The target is a head-tail adaptor protein from Streptomyces: MQAIANTRVTVLTGTTTDDFGDTVDSLTPGTDPRQQRIPASLTQSGKTVTTPEQPTPRVIRTHIARLPAGTPVGPEDRLRDDVTGTVYAITAVTAEPGIGHTPDVRLDLKRVT

The starting binder is a nanobody: QWQLVESGGGLVQAGGSLRLSCTASGRISSNYDSGWYRQTAGNEREWVAFINVRGITDYADSVKGRFTISRDNAKNTVYLQMNSLKPEDTAVYYCARIILRGRGLDVEEYWGQGTPVTVSS

Structure prediction before any mutation:
Amino acid sequence: MQAIANTRVTVLTGTTTDDFGDTVDSLTPGTDPRQQRIPASLTQSGKTVTTPEQPTPRVIRTHIARLPAGTPVGPEDRLRDDVTGTVYAITAVTAEPGIGHTPDVRLDLKRVT
Amino acid sequence: QWQLVESGGGLVQAGGSLRLSCTASGRISSNYDSGWYRQTAGNEREWVAFINVRGITDYADSVKGRFTISRDNAKNTVYLQMNSLKPEDTAVYYCARIILRGRGLDVEEYWGQGTPVTVSS
């Protein structure tokens, strides 16, 4: 089932060096039109987890974006929700089957801002 | 510790202009991403404008062509010039500075306390 777009997103790329010599993300919008204002399904889900170090159950929020097939995006990029301005780190990039066999791009996201 | 202070908000008639300022106190690298956001009561915060560490800008569709974000690194200040204001622009405006490292795995963010803007018809 193809996801229904509920927002638009922009791929942010690039790094630079700050005044102290440290590498920081420059969060530059991609120059390819397919990286800008992309119609996307952006959803949040909760997952209950425990670890040996923290046995009390916690809910970890995960975010998933589904973008059109062929979107130029990789794990080194970030994603911005163009409505809220929220920035997400990309933790995984997966091609998924779409309607008619053209794969959509699935991004597993961690909210940064 | 860094503090962000917004100024320049107030009451203005539709069609008017305001310039918001966001000045950081303390020592801050010139290589921060900065943005303006706005929020109305009962709604989620909405992105308005962004200027990245390289000086590249972007805008929400609702303000593009009317608002301009800029930065003066010597004054450690980010500005939002708001022209052709509409009643729909009424909100509390917040500035933010964001430092991301490691593809977003290491984040620091700093927010101002907000400055109210009211646009009357």
């Amino acid at each position: 089932m193809q996801a229904i777009a509920n927002t638009r997103v922009t791929v942010l790329t690039g790094t630079t060096t700050d005044d102290f010599g440290d590498t920081v993300d420059s969060l530059t919008p991609g120059t390819d039109p397919r990286q800008q204002r992309i119609p996307a399904s952006l959803t949040q889900s909760g997952k209950t987890v425990t670890t040996p170090e923290q046995p009390t159950p916690r809910v970890i929020r995960t975010h998933i974006a589904r973008l059109p097939a062929g979107t130029p995006v990789g794990p080194e990029d970030r994603l911005r929700d163009d409505v809220t301005g929220t920035v997400y780190a990309i933790t995984a990039v997966t091609a998924e089957p779409g309607i008619g066999h053209t794969p959509d791009v699935r991004l597993d996201l961690k909210r940064v801002t | 510790q860094w503090q962000l202070v917004e100024s320049g908000g107030g009451l203005v008639q539709a069609g008017g202009s305001l310039r918001l300022s966001c000045t950081a106190s303390g020592r801050i690298s010139s290589n921060y991403d900065s943005g303006w956001y706005r929020q109305t009561a009962g709604n989620e915060r909405e992105w308005v404008a962004f200027i990245n560490v390289r000086g590249i800008t972007d805008y929400a569709d609702s303000v593009k062509g009317r608002f301009t974000i800029s930065r003066d690194n010597a004054k450690n200040t980010v500005y939002l010039q708001m022209n052709s204001l509409k009643p729909e622009d009424t909100a509390v405006y917040y500035c933010a500075r964001i430092i991301l490292r490691g593809r977003g795995l290491d984040v620091e963010e700093y927010w101002g306390q907000g400055t109210p803007v009211t646009v009357s018809s």

The site spans target strands and loops, including Asp18 to Pro29, Arg37, Arg78 to Thr91, and Lys110 to Thr113. Numbering is sequential along each chain, without an antibody scheme. All structures here are computed, so every effect on binding is a prediction rather than a measurement. Each candidate mutates the template, the best binder so far, and is compared with it.

Problem: In CDR2, Asp58 forms salt bridges with target Arg37 and Arg80. Does aspartate 58 to glutamate disrupt association?

Solution: Yes, predicted association is severely disrupted, and no reliable pose emerges. Charge is conserved, so side-chain length probably matters.

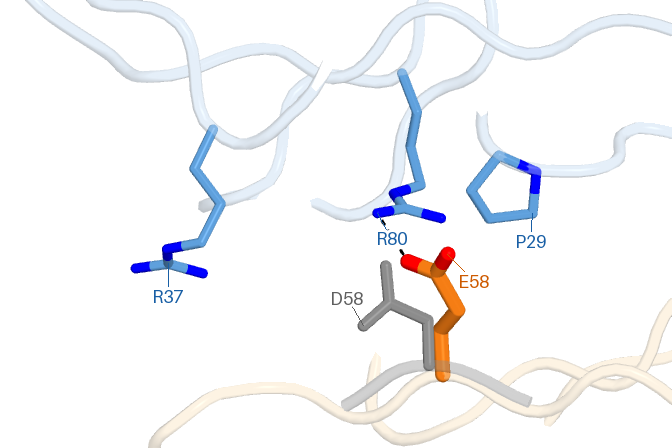
Aspartate 58 (gray) to glutamate (orange), with target Pro29, Arg37 and Arg80 (blue). These views use one predicted model apiece and draw its polar contacts as dashes; the description keeps to bonds found in a majority of the models.

Problem: In CDR2, Asn52 hydrogen-bonds to target Thr28, and Tyr59's backbone to target Arg37. With asparagine 52 to tryptophan and tyrosine 59 to asparagine, would the complex be more or less stable?

Solution: Much less stable, by prediction, with placement uncertain. Tryptophan may crowd a small polar site, though either mutation could be responsible.

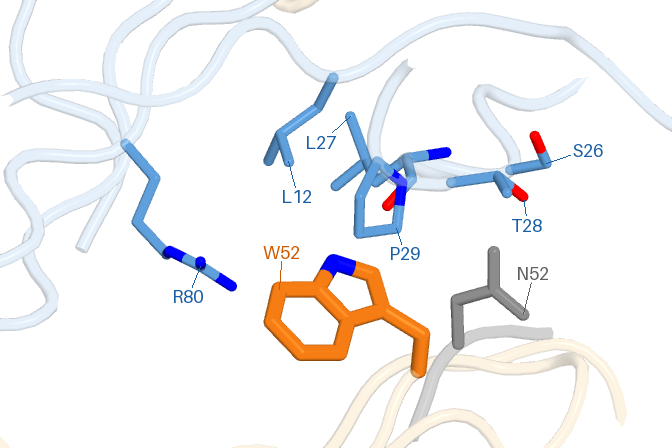
Asparagine 52 to tryptophan, with target Ser26 through Pro29.

Problem: Arg54 in CDR2 only grazes target Thr16. Should I expect arginine 54 to aspartate to boost binding?

Solution: No, expect a steep decline, with no dependable pose. That faint contact explains little; charge reversal near an aspartate-rich target stretch may be the cause.

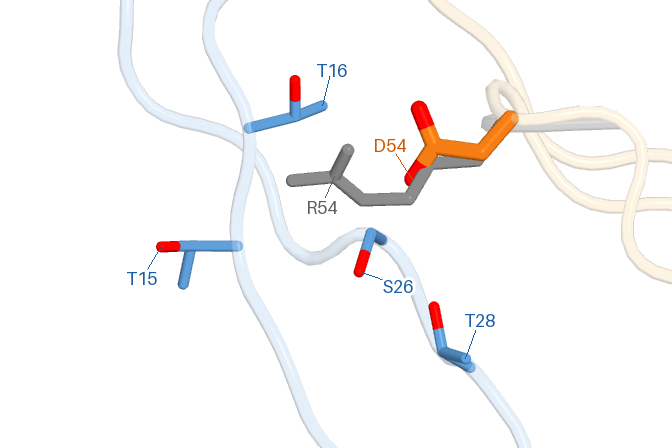
Arginine 54 to aspartate, overlaid on the template's pose, with target Thr16, Ser26 and Thr28.

Problem: Ile56 in CDR2 rests on target Thr28, while Glu109 in CDR3 brushes target Val112 and Thr113. How do isoleucine 56 to lysine and glutamate 109 to lysine look for binding?

Solution: Poor; predicted binding deteriorates, and the geometry is unresolved. Lost packing or added positive charge could contribute.

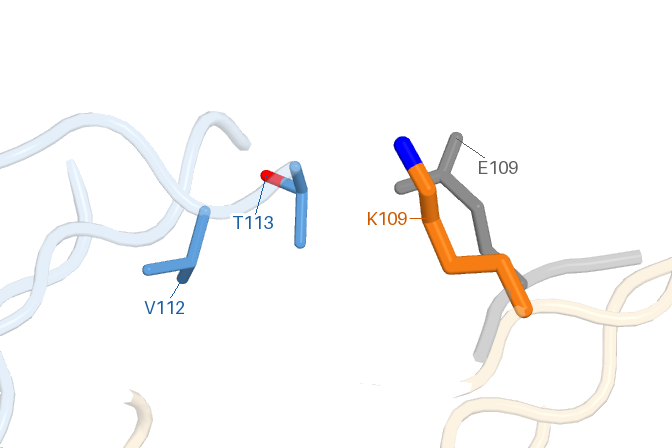
Glutamate 109 to lysine, with target Val112 and Thr113.

Problem: Asn52 hydrogen-bonds to target Thr28, and the backbone of CDR3's Gly104 to target Asp25. Asparagine 52 to leucine with glycine 104 to tyrosine: keep or toss?

Solution: Toss; modelled binding worsens sharply, without a trustworthy pose. Leucine cannot replace asparagine's side-chain hydrogen bond, but the tyrosine may also hurt.

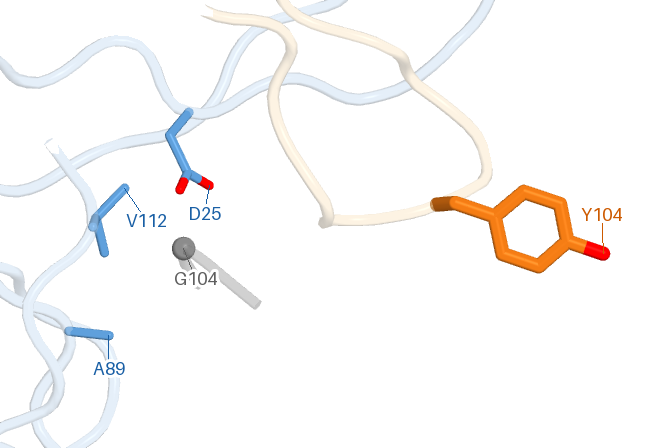
Glycine 104 to tyrosine, overlaid on the template's pose, with target Asp25, Ala89 and Val112.

Problem: Ile98 in CDR3 lies against target Thr113. Does isoleucine 98 to valine disrupt association?

Solution: Yes, predicted association is disrupted. Valine scarcely reaches that threonine, suggesting that isoleucine's extra carbon supplies useful packing.

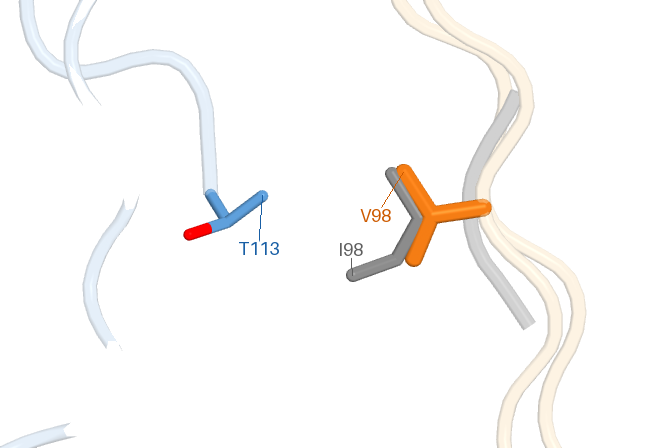
Isoleucine 98 to valine, with target Thr113.

Problem: Asp58 pairs with target Arg37 and Arg80. If aspartate 58 to tyrosine went in, would the complex be more or less stable?

Solution: Less stable, as computed, with no clear placement. Tyrosine removes the charge, yet glutamate keeps it and fares worse, so this spot seems to favor aspartate's particular shape as well.

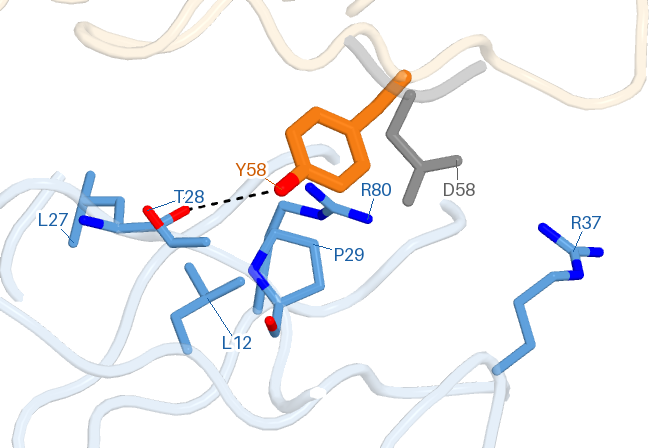
Aspartate 58 to tyrosine, with target Pro29, Arg37 and Arg80.

Problem: Gly104 hydrogen-bonds through its backbone to target Asp25. Should I expect glycine 104 to lysine to boost binding?

Solution: Yes, a boost is predicted, and this candidate becomes the template. The contacts do not explain it: lysine finds no consistent partner, and binder Ser29, Leu100 and Arg103 lose their packing against target Asp19, Leu27 and Glu76, respectively.

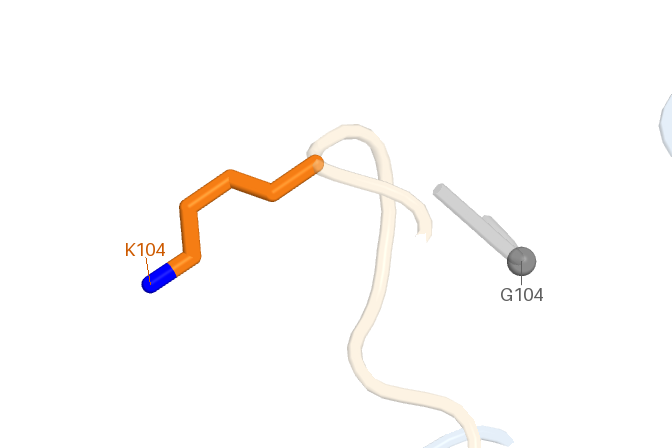
Glycine 104 to lysine, with the old binder overlaid on the new pose and no target residue close enough to draw.

Problem: In CDR3, Leu100 shares a backbone hydrogen bond with target Asp25 and touches it, Arg78 and Val112. Binder Arg101 salt-bridges target Asp18 and leans on Val24. How do leucine 100 to isoleucine and arginine 101 to leucine look?

Solution: Unremarkable, with predicted binding about unchanged, so the template stays. Ile100 keeps the backbone bond and packs against target Asp25 and Leu27. Leu101 makes only glancing contacts, and binder Gly102 loses its bond to target Asp25. The new packing may offset these losses.

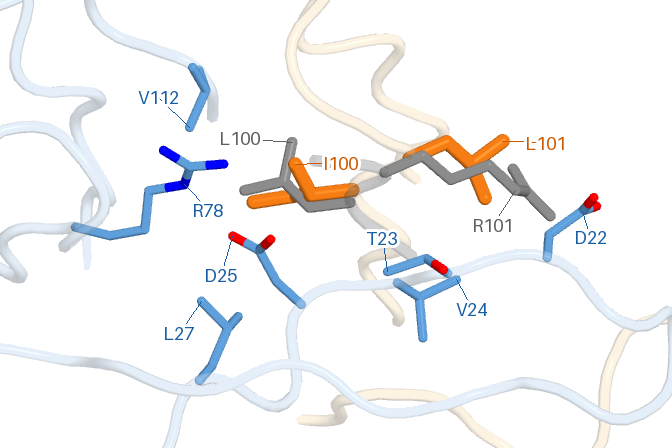
Leucine 100 to isoleucine and arginine 101 to leucine, with target Val24, Asp25 and Leu27.

Problem: Asn52 now hydrogen-bonds to target Thr28 and the Ser26 backbone, while binder Glu109 sits against target Thr113. Asparagine 52 to tyrosine with glutamate 109 to tyrosine: keep or toss?

Solution: Toss; computed binding is far worse, and the pose is doubtful. Either ring might be too bulky for its position.

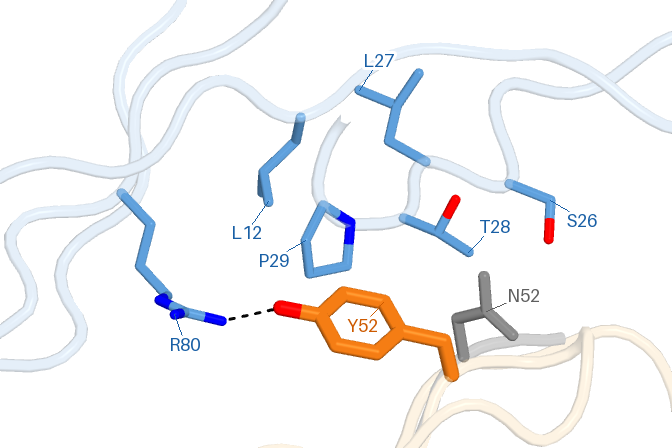
Asparagine 52 to tyrosine, with target Ser26 through Pro29.

Problem: Glu109 rests against target Thr113. Does glutamate 109 to proline disrupt association?

Solution: Yes, heavily, in the prediction, and no convincing arrangement appears. Proline restricts the backbone and lacks an amide hydrogen, which may distort the base of CDR3.

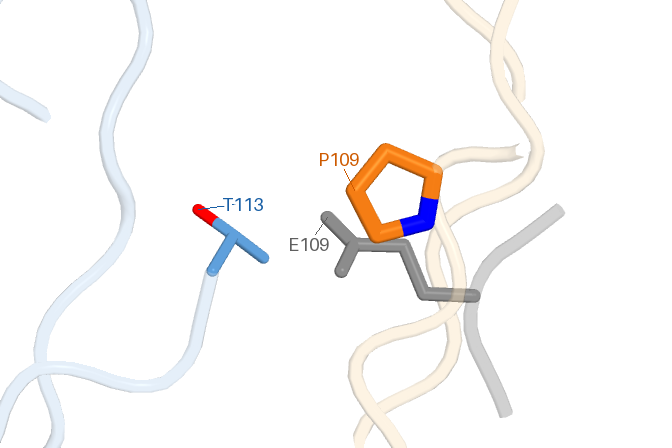
Glutamate 109 to proline, overlaid on the template's pose, with target Thr113.

Problem: Arg101 engages target Asp18 and Val24. If arginine 101 to isoleucine went in, would the complex be more or less stable?

Solution: Less stable, as modelled. Ile101 holds no lasting contact, binder Leu100 and Gly102 lose their backbone bonds to target Asp25, and Leu100 leaves target Arg78. Since the candidate with Leu101 tolerates losing the salt bridge, disturbed neighbors seem the likelier cause.

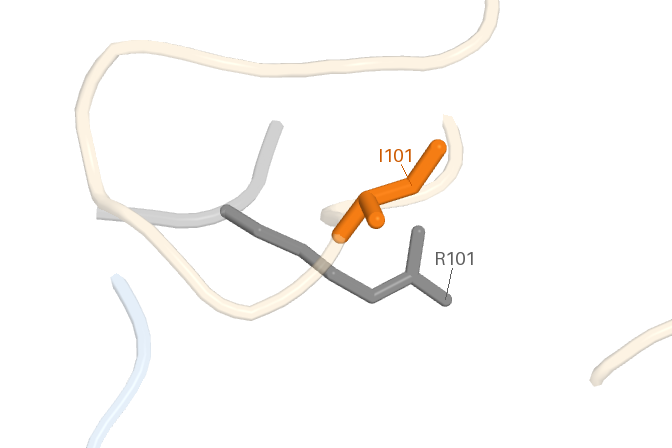
Arginine 101 to isoleucine, with the old binder overlaid on the new pose and no target residue close enough to draw.

Problem: Glu109 contacts target Thr113. Should I expect glutamate 109 to lysine, on its own, to boost binding?

Solution: No, expect a large decline, with placement unreliable. Every replacement tried here removes the negative charge, which may support the loop's shape, though the packing contact cannot establish that.

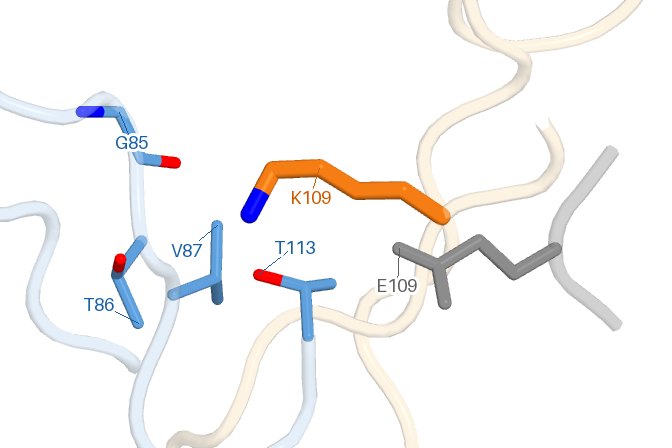
Glutamate 109 to lysine, overlaid on the template's pose, with target Gly85, Val87 and Thr113.

Problem: Arg101 meets target Asp18 and Val24, and the backbone of binder Gly102 bonds to target Asp25. How do arginine 101 to tyrosine and glycine 102 to tyrosine look?

Solution: Poor; predicted binding deteriorates despite new contacts. Tyr101 touches target Asp22 and Val24, its backbone bonding to Arg78. Binder Tyr102 meets target Thr15 and hydrogen-bonds to Thr23 and Glu76. Binder Arg103 gains a salt bridge to target Glu76, but binder Val107 leaves target Val112. Rearranging the loop may cost more than these contacts return.

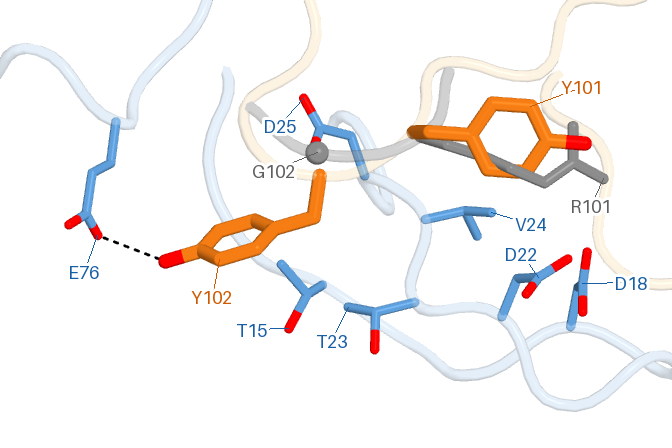
Arginine 101 and glycine 102 to tyrosines, with target Asp22 through Asp25 and Glu76.

Problem: Asn31 in CDR1 touches target Asp18 and bonds to the Asp19 backbone; binder Asn52 bonds to target Ser26 and Thr28. Asparagine 31 to tyrosine with asparagine 52 to histidine: keep or toss?

Solution: Toss; predicted binding falls greatly, leaving no credible pose. Every candidate replacing Asn52 fares badly, suggesting its hydrogen bonds matter, but each carries a second mutation.

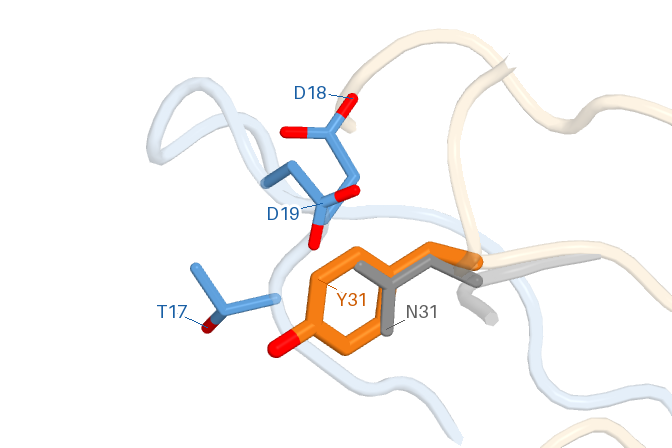
Asparagine 31 to tyrosine, overlaid on the template's pose, with target Thr17, Asp18 and Asp19.

Problem: Tyr59's backbone bonds to target Arg37, and Leu105 in CDR3 touches target Ala89. Do tyrosine 59 to histidine and leucine 105 to tyrosine disrupt association?

Solution: No, predicted association is promoted, and both join the template. His59 keeps the backbone bond, while Tyr105 spreads across target Ala89, Thr91 and Lys110. Binder Lys104 gains hydrogen bonds to target Pro75 and Arg78. Binder Leu100 regains target Leu27 but loses its backbone bond, and binder Arg101 releases its partners. The ring's broader packing plausibly helps, although neither mutation is tested alone.

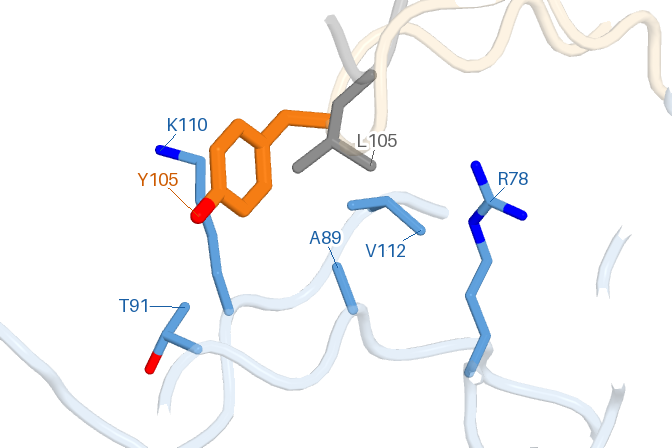
Leucine 105 to tyrosine, with target Ala89, Thr91 and Lys110.

Problem: Val53 in CDR2 nestles against target Val24 and Ser26, its backbone bonding to the serine. If valine 53 to tyrosine went in, would the complex be more or less stable?

Solution: Far less stable, by prediction. Tyr53 touches target Thr16 and Ser26 and bonds to the Thr15 backbone, but the Val24 packing and Ser26 bond disappear. The ring is probably too large for valine's niche.

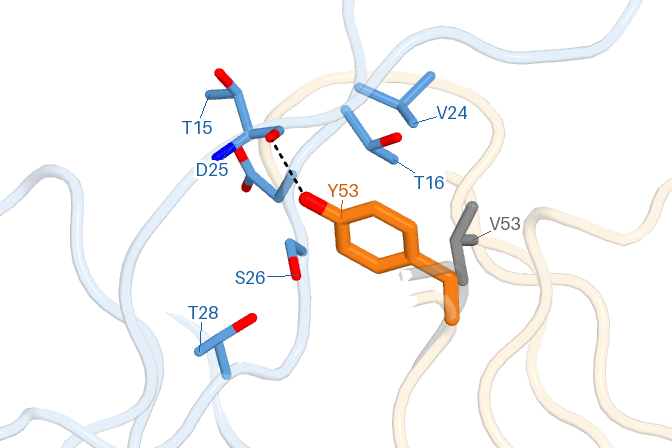
Valine 53 to tyrosine, with target Thr15, Thr16, Val24 and Ser26.

The best design carries glycine 104 to lysine, tyrosine 59 to histidine and leucine 105 to tyrosine, and is predicted to bind far better than the start: QWQLVESGGGLVQAGGSLRLSCTASGRISSNYDSGWYRQTAGNEREWVAFINVRGITDHADSVKGRFTISRDNAKNTVYLQMNSLKPEDTAVYYCARIILRGRKYDVEEYWGQGTPVTVSS

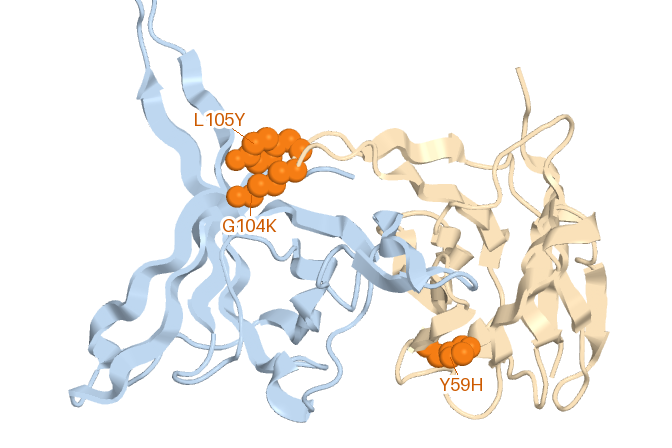
The final complex, with the target pale blue, the binder pale orange and the mutated side chains as orange spheres.

Against this target, the predictions favor compact side chains in CDR2: aspartate at 58 for target Arg37 and Arg80, valine at 53 for target Val24 and Ser26, and probably asparagine at 52 for target Thr28. Binder Asp33 and Phe50 flank target Leu27, while framework Trp47 covers the target around Arg80 to Gly85 and binder Asp61 pairs with target Arg37, though these positions go untested.

In CDR3, they favor isoleucine over valine at 98, an aliphatic residue at 100 against target Asp25 and Leu27, lysine at 104, and glutamate at 109. Tyrosine at 105, accompanied by histidine at 59, appears to suit the target's Ala89, Thr91 and Lys110 surface. They disfavor a longer side chain at binder position 58, bulk at 53, charge reversal at 54 or 109, proline at 109, and isoleucine at 101 or paired tyrosines at 101 and 102. Preserving the loops' fit seems to matter more than simply adding contacts.